The target was a glutaredoxin, a small redox protein, from a Spirochaetota bacterium; the sequence may represent a single domain. The binder was a nanobody, and its site was a largely hydrophobic surface formed mostly by loops and helical residues.

Target sequence: MEQSTFDINEITYYKSKICPKCIPASRFLKKLKEDYPGVKVNEVEILFHMKVVKEAGIHSIPVIEAAGKRFYKAPTREEFLPLIGIKA

Starting nanobody, numbered sequentially like the target: EVQLQESGGGLVQAGGSLRLSCAASGSSIRFYNVGWYRQAPGKQREVVAVISRVGITIYVDSVKGRFTISRDNAKNTVYLQMNSLKPEDTAVYYCNVIKGDFGPGGEWGKGTLVTVSS

The two are predicted to dock like this:
Amino acid sequence: MEQSTFDINEITYYKSKICPKCIPASRFLKKLKEDYPGVKVNEVEILFHMKVVKEAGIHSIPVIEAAGKRFYKAPTREEFLPLIGIKA
Amino acid sequence: EVQLQESGGGLVQAGGSLRLSCAASGSSIRFYNVGWYRQAPGKQREVVAVISRVGITIYVDSVKGRFTISRDNAKNTVYLQMNSLKPEDTAVYYCNVIKGDFGPGGEWGKGTLVTVSS
């Protein structure tokens, strides 16, 4: 069912509250969660997790990561929904 | 290039207050996001609070509600008001600019020691 699909396709979002470039990505994910309540987003405030962020190879933010693919800005729904198991 | 100097530390009883200052020279602080950090003996330096160029603030959970970061661009200074101090807040406190989207970007200063006695 849709909820097991969401568990398989976890989203990780590297951002900071002080990052203006993150606003469109944050808006995209907020709307996504509103439209698909089973979607799970693991948000990482990079200022508190610098070691982990550097070890993950994150050199700029925002980064939206799902199914091993990284987006450095808000993706379109057409390109993103299939990665998390949702038909566009 | 901006230079930052910390001041305002001292010895205070638990429950007390201190106000730290981060005075900038060489450039206007208005162009920078600024963070306060602290390092307790034997521990890693950790971020405590950050204030962006436009006044957005962020705090580590352990100080939320007790500490307030602020900026006064006219005085070229960033402040950390520390209330309800606990012995666990004992550390050397540092300020630094935040460059890019990651961590501290400038040279570390000598810091200012805050000692909170029980």
């Amino acid at each position: 069912m849709e909820q097991s699909t969401f568990d398989i396709n976890e989203i990780t979002y590297y951002k900071s509250k002080i990052c203006p470039k993150c606003i469109p990505a944050s808006r995209f994910l907020k709307k996504l969660k509103e439209d698909y309540p089973g979607v799970k987003v693991n948000e990482v405030e990079i200022l508190f997790h610098m070691k982990v962020v550097k070890e993950a190879g994150i050199h700029s933010i925002p980064v939206i990561e799902a199914a091993g693919k990284r987006f450095y800005k808000a993706p379109t729904r057409e390109e993103f929904l299939p990665l998390i198991g949702i038909k566009a | 290039e901006v230079q930052l100097q910390e001041s305002g530390g001292g010895l205070v009883q638990a429950g007390g207050s201190l106000r730290l200052s981060c005075a900038a020279s060489g450039s206007s602080i208005r162009f920078y996001n600024v963070g306060w950090y602290r390092q307790a003996p034997g521990k890693q330096r950790e971020v405590v609070a950050v204030i962006s160029r436009v006044g957005i603030t962020i705090y580590v959970d352990s100080v939320k509600g007790r500490f307030t970061i602020s900026r006064d661009n006219a005085k070229n200074t960033v402040y950390l008001q520390m209330n309800s101090l606990k012995p666990e807040d004992t550390a050397v406190y540092y300020c630094n600019v935040i460059k890019g989207d990651f961590g501290p970007g400038g040279e570390w200063g000598k810091g200012t020691l805050v000692t909170v006695s029980s």

Initially, binder Asn33, Val50 and Ser52 lay against target Ile18, while binder residues 56 to 58 ran past target Lys17. Binder Val47 and Ile58 met target Phe48. In CDR3, Asp101 touched target Ile61, and Phe102 rested on target Ile46, Met50 and the loop from Ile58 to Ile61.

All structures and effects on binding were computed predictions, not measurements. Each variant was built on, and compared with, the best design so far, called the parent.

## Variant 1

T57K, Y59S and G103D were together predicted to be neutral and were not kept. Binder position 57 lost its backbone hydrogen bond to target Lys17, while binder Ile58 gained target Leu47. Binder positions 59 and 103 only grazed target Phe48 and Met50, respectively, before and after.

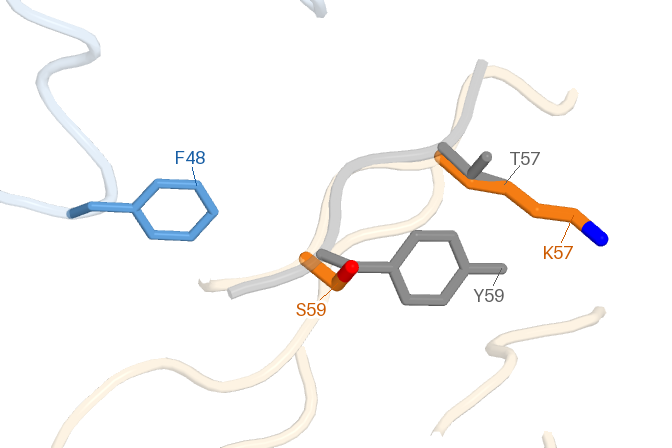
T57K and Y59S near target Phe48, with old side chains gray, new ones orange and target residues blue. The close-ups each come from a single predicted structure, whose polar contacts are dashed; the text follows the consensus of the predictions, so the two can differ.

## Variant 2

V54T with D101F was predicted to be beneficial, and this variant became the parent. Where Asp101 had met only target Ile61, Phe101 also covered Ser16, Ile18, Cys19, Ile46 and Leu47. An aromatic ring probably suited this greasy patch better than a carboxylate. Binder position 54 made no stable contact, although the substitutions were not tested separately.

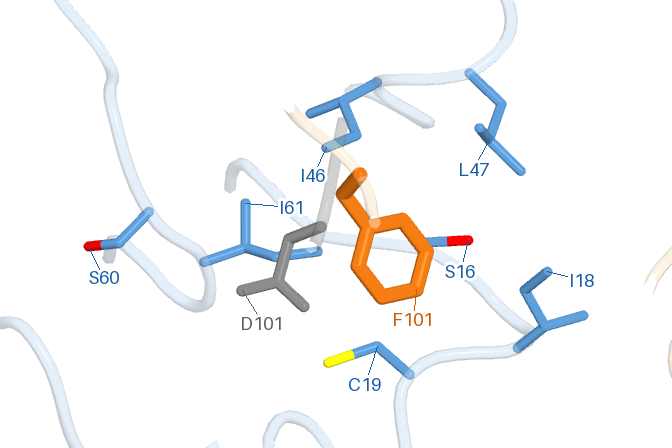
D101F among target Ser16, Ile18, Cys19, Ile46, Leu47 and Ile61.

## Variant 3

The combination of S52R, I58T and F102S was predicted to be strongly deleterious. No reliable binding pose emerged, so new contacts could not be assigned. Arginine may have crowded target Ile18, and serine lacked the ring that had covered target Ile46, Met50 and Val53.

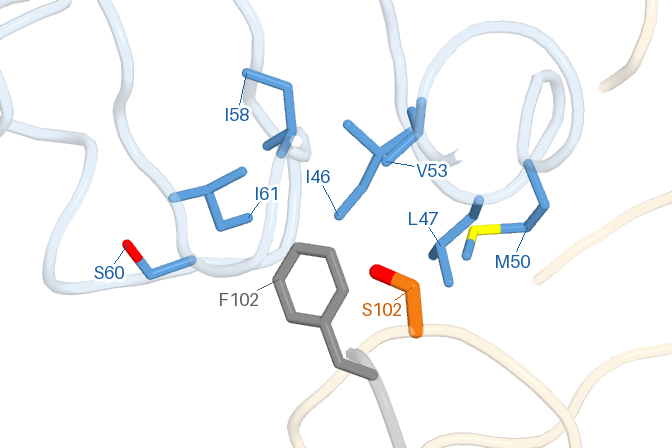
F102S, overlaid on the parent's pose, near target Ile46, Met50, Val53 and Ile61.

## Variant 4

For I56R, I58Q and F101L, the predicted effect was strongly deleterious, and the nanobody's placement became uncertain. Both isoleucines had lain against target Lys17 and Ile18. Polar replacements there, a positive charge near Lys17 or the loss of the binder's Phe101 ring could each have contributed.

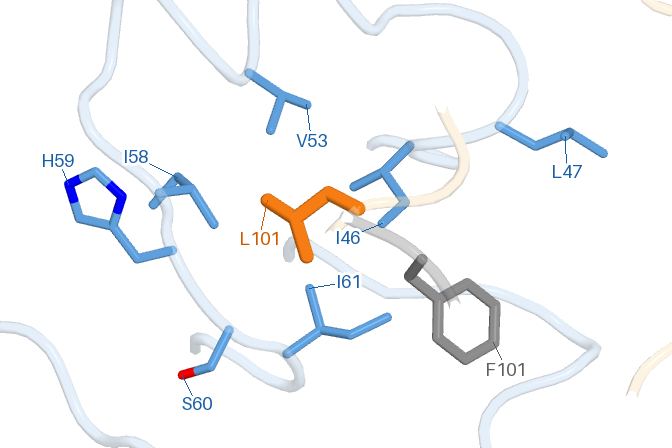
F101L with target Ile46, Leu47, Val53 and Ile61.

## Variant 5

Pairing S52N with I58L was predicted to be deleterious. Asn52 added a hydrogen bond to the backbone of target Ile18, and Leu58 exchanged target Ile18 for Glu45 and Leu47. However, binder Asn33 lost target Ile18, and Phe101 lost target Ser16 and Leu47, which may have outweighed the gains.

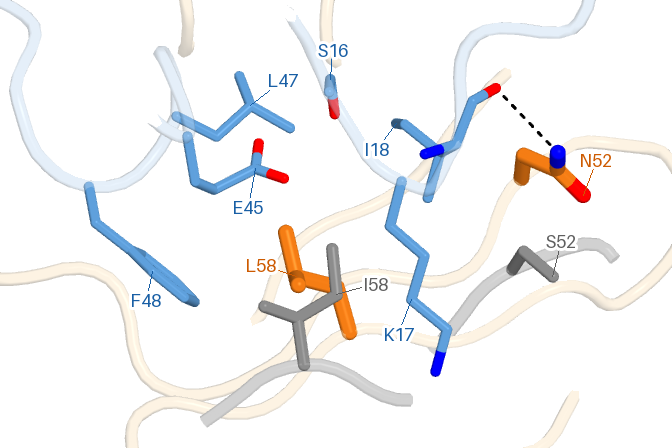
I58L and S52N beside target Lys17, Ile18, Glu45, Leu47 and Phe48.

## Variant 6

On its own, F102S was predicted to be deleterious. Phe102 had spanned target Ile46, Met50, Val53 and Ile58 through Ile61, whereas serine merely brushed Met50 and Lys54. Binder Phe101 shifted toward the vacated surface, giving up target Ser16, Ile18 and Cys19. One ring apparently could not cover both patches.

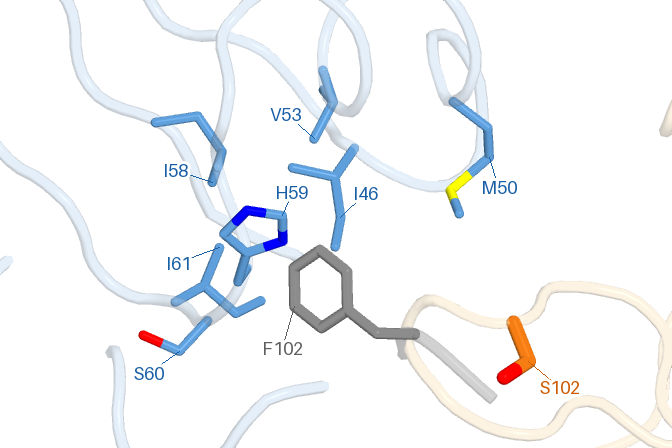
F102S facing target Ile46, Met50, Val53 and Ile58 through Ile61.

## Variant 7

I58S, K99G and F101Y were jointly predicted to be strongly deleterious. Tyr101 only skimmed target Ile46 and His59, while Phe102 moved away from target Ile58 and His59 toward Ile18, Cys19 and Leu47. Binder Ser58 no longer reached target Ile18. Binder position 99 had no lasting contact either way, though glycine may have loosened CDR3.

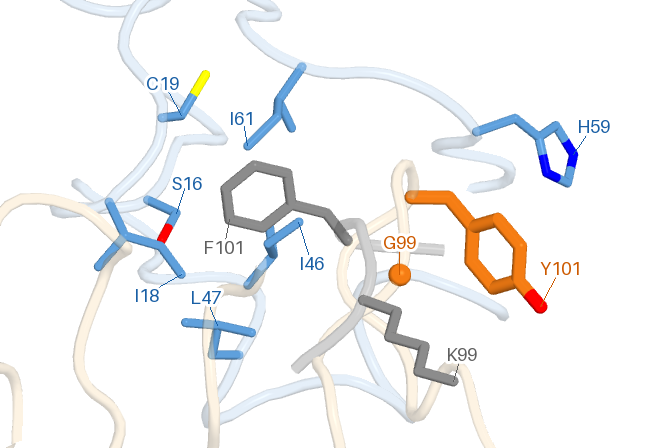
F101Y and K99G with target Ile18, Cys19, Ile46 and His59.

## Variant 8

The predicted effect of S52N with I98F was neutral, so the parent stayed. Phe98 settled against target Leu47, which isoleucine had scarcely reached, and Asn52 remained on target Ile18 without a hydrogen bond. Perhaps offsetting the gain, binder Asn33 lost target Ile18, and Phe101 lost target Ser16 and Ile46.

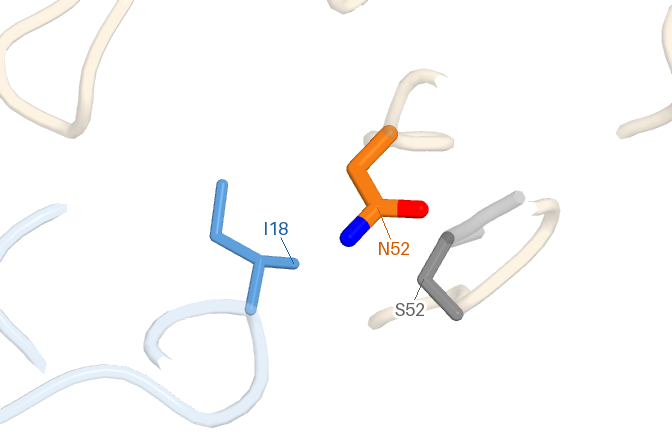
S52N next to target Ile18.

## Variant 9

F101Y and F102P were predicted to be deleterious as a pair. Tyr101 retained much of its patch but lost target Ser16 and Leu47. Pro102 held only target Ile46 and Val53, and was probably too compact to reach Met50 and the loop beyond.

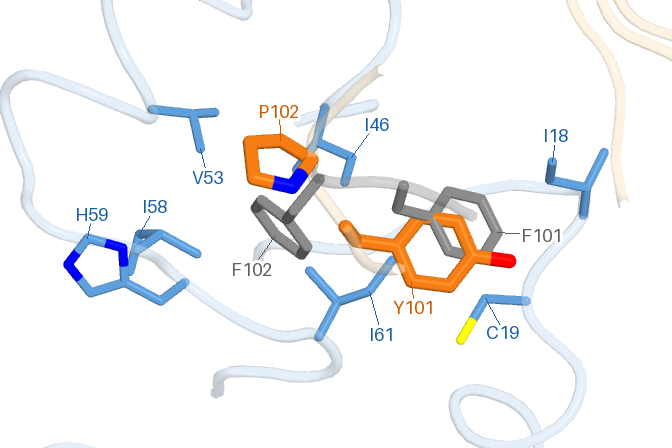
F101Y and F102P among target Ile18, Cys19, Ile46, Val53 and Ile61.

## Variant 10

The single substitution S52I was predicted to be strongly deleterious, leaving no dependable pose. Ser52 had sat directly against target Ile18. Although that neighbor was hydrophobic, there may have been no room for a side chain that branches so close to the backbone.

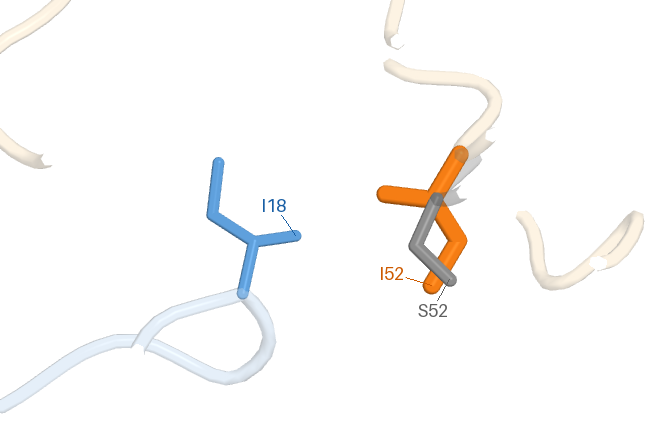
S52I beside target Ile18.

## Variant 11

Combining S52K, I98F and F102L was predicted to be strongly deleterious, and the complex could not be modelled with confidence. Phe98 had been tolerated in variant 8, so likelier causes were the long, charged lysine beside target Ile18 and the loss of the ring over target Met50 and Val53.

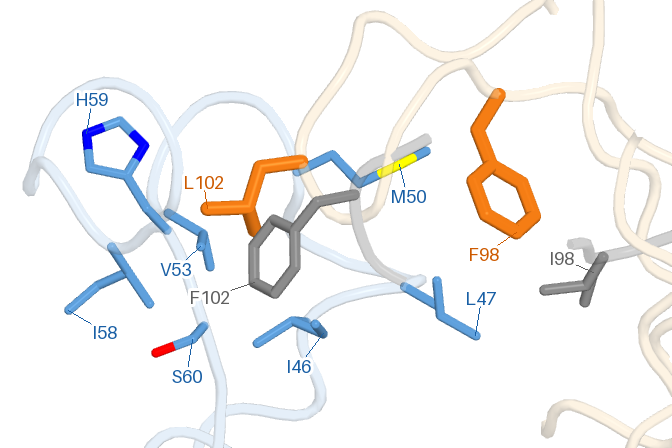
F102L and I98F with target Ile46, Leu47, Met50 and Val53.

## Variant 12

Together, S52N, I58L and I98F were predicted to be beneficial, and all were carried into the new parent. Asn52 hydrogen-bonded to the backbone of target Ile18, Leu58 lay across target Lys17, Glu45, Leu47 and Phe48, and Phe98 bridged target Ile18 and Leu47. This variant differed from variant 5 only by I98F and from variant 8 only by I58L. The benefit thus seemed to need both, perhaps because they enclosed target Leu47 together.

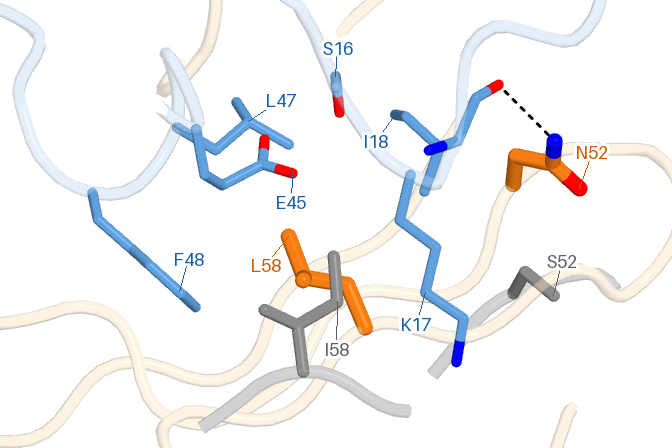
I58L and S52N against target Lys17, Ile18, Glu45, Leu47 and Phe48.

## Variant 13

L58D with F101Y was predicted to be strongly deleterious. Asp58 lost target Leu47 and placed a negative charge near target Glu45, a likely source of repulsion. Tyr101 touched the same target residues as this parent's Phe101 (Ile18, Cys19, Pro20 and Ile61), so the contacts pointed more toward the aspartate.

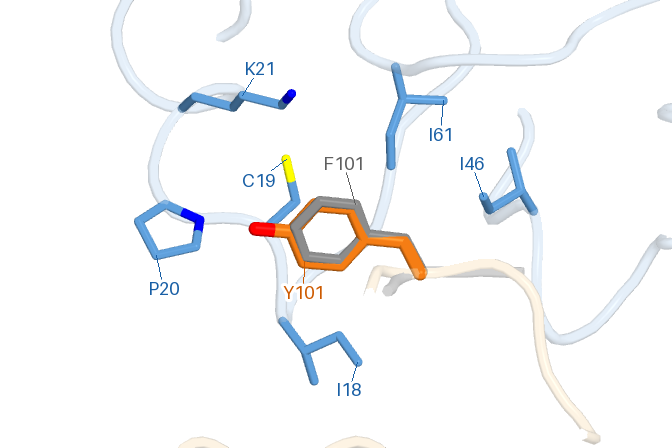
F101Y near target Ile18, Cys19, Pro20 and Ile61.

## Variant 14

For L58M and F101M, the prediction was strongly deleterious. Met58 preserved leucine's partners, but Met101 lost target Ile18 and Pro20, keeping Cys19 and Ile61. Hydrophobicity alone seemed insufficient, with a flexible chain making a poor replacement for a flat ring.

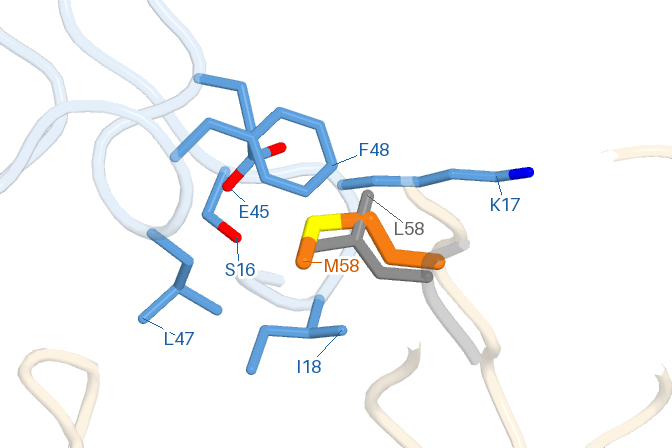
L58M alongside target Lys17, Glu45, Leu47 and Phe48.

## Variant 15

The variant carrying N52S, F98Q and F101N was predicted to be strongly deleterious. Ser52 lacked the hydrogen bond to target Ile18, Gln98 hardly reached target Ile18 and Leu47, and Asn101 kept only target Cys19. Every substitution thus reduced contact with Ile18, and none could be singled out.

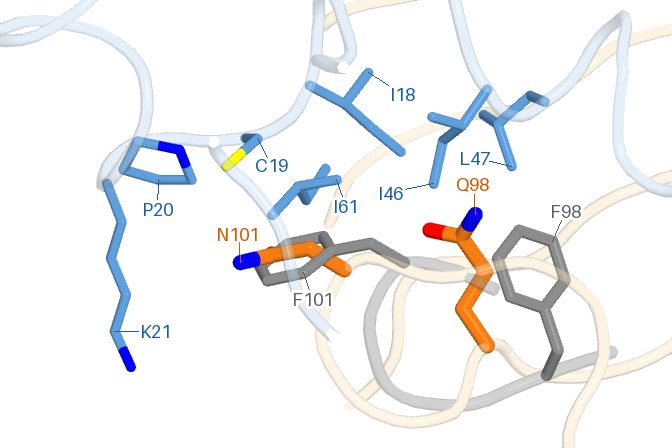
F101N and F98Q with target Ile18, Cys19, Leu47 and Ile61.

## Variant 16

L58A and F101D were predicted to be deleterious. Ala58 fell short of target Glu45 and Leu47, and binder Phe98 also lost Leu47. Asp101 formed a salt bridge with target Lys21 but left Ile18, Cys19 and Pro20. The charge pair apparently did not repay the lost packing.

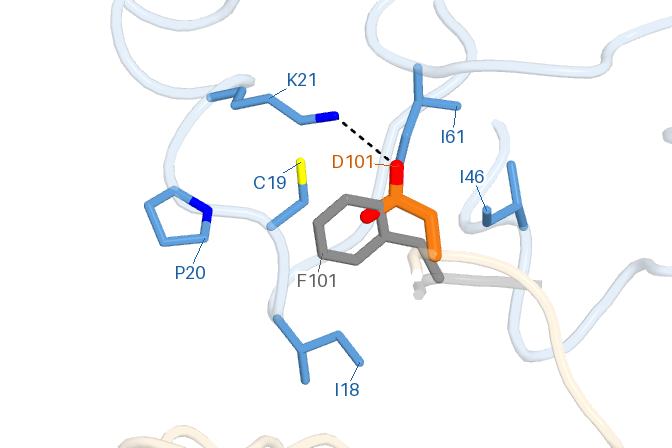
F101D near target Ile18, Cys19, Pro20, Lys21 and Ile61.

## Variant 17

P104R alone was predicted to be beneficial and was kept in the parent. Neither proline nor arginine touched the target consistently, so direct contacts did not explain the result. Binder Asn33 regained target Ile18, and Phe101 regained target Ser16 and Ile46, possibly because removing proline let CDR3 settle differently.

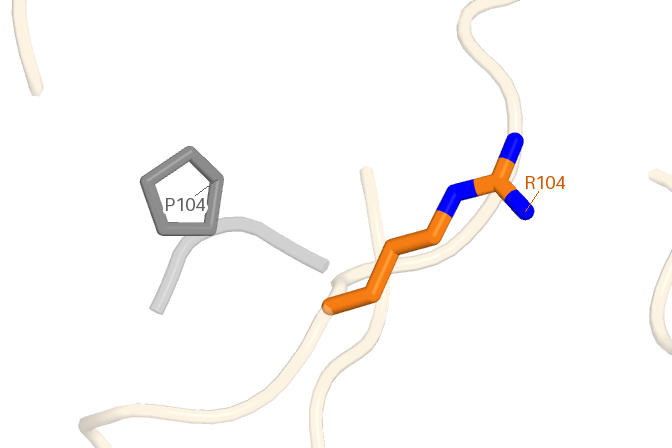
P104R, with the earlier binder overlaid on the new pose and no target residue close enough to draw.

## Variant 18

T54V, L58N and F101Y were predicted to be deleterious in combination. Asn58 hydrogen-bonded to target Glu45 but lost Leu47, while Tyr101 hydrogen-bonded to the backbone of target Ile18 but lost Ser16. Binder Asn33 also left Ile18, and binder position 54 still made no stable contact. The new bonds may not have offset the lost packing and the cost of burying polar groups.

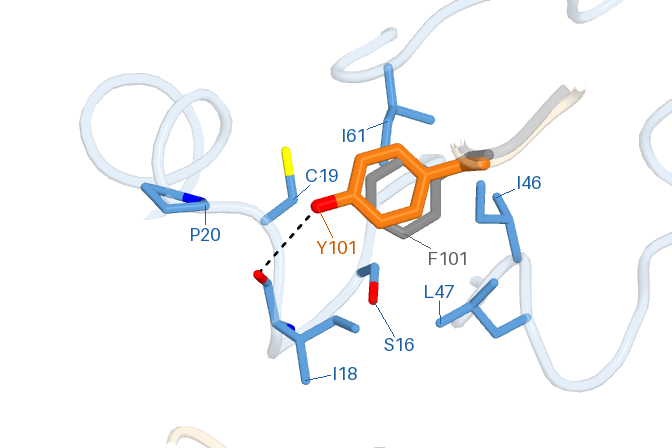
F101Y among target Ser16, Ile18, Cys19, Ile46, Leu47 and Ile61.

## Variant 19

S28N with F101N was predicted to be strongly deleterious. Binder position 28 had no persistent contact in either form. Asn101 held target Cys19 and Ile61 but lost Ser16, Ile18, Ile46 and Leu47, making the missing ring the likelier cause.

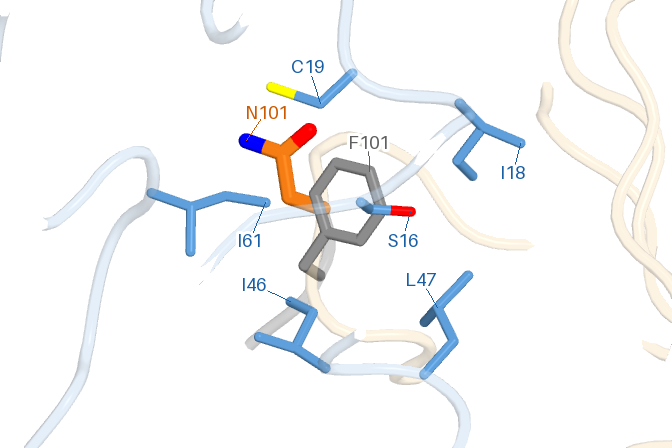
F101N facing target Ser16, Ile18, Cys19, Ile46, Leu47 and Ile61.

## The best design and what the target favored

Variant 17 was the best design, carrying S52N, V54T, I58L, I98F, D101F and P104R. It was predicted to be far better than the starting nanobody, with a confidently modelled interface.

Final sequence: EVQLQESGGGLVQAGGSLRLSCAASGSSIRFYNVGWYRQAPGKQREVVAVINRTGITLYVDSVKGRFTISRDNAKNTVYLQMNSLKPEDTAVYYCNVFKGFFGRGGEWGKGTLVTVSS

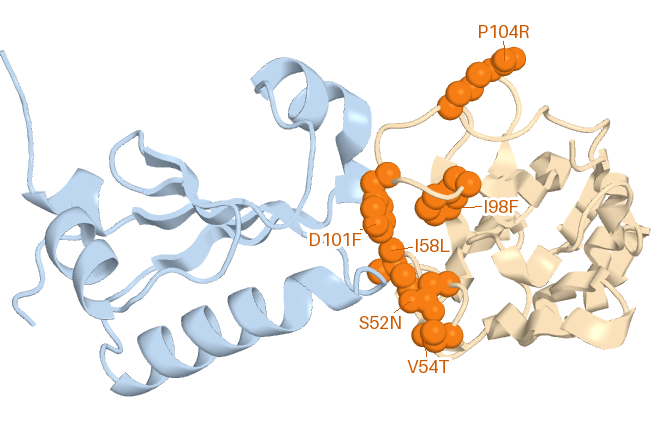
The final complex, with the target pale blue, the binder pale orange and side chains that differ from the start as orange spheres.

The predictions favored adjacent phenylalanines in CDR3: Phe101 over target Ile18, Cys19, Ile46 and Leu47, and Phe102 over target Met50, Val53 and the Ile58 to Ile61 loop. Every variant that replaced either fared worse, even with tyrosine at 101, although that position was never changed alone. Around target Ile18 and Leu47, the predictions favored a combination of aliphatic Leu58, aromatic Phe98 and compact Asn52, which bonded to the target backbone. Arginine was preferred to proline at binder position 104, apparently for indirect reasons.

The predictions argued against isoleucine at binder position 52 and, on evidence from combined substitutions, against long charged residues there and small or polar ones at 58, especially an acid near target Glu45. Variants that traded hydrophobic coverage at binder positions 58 and 101 for hydrogen bonds or a salt bridge were also disfavored.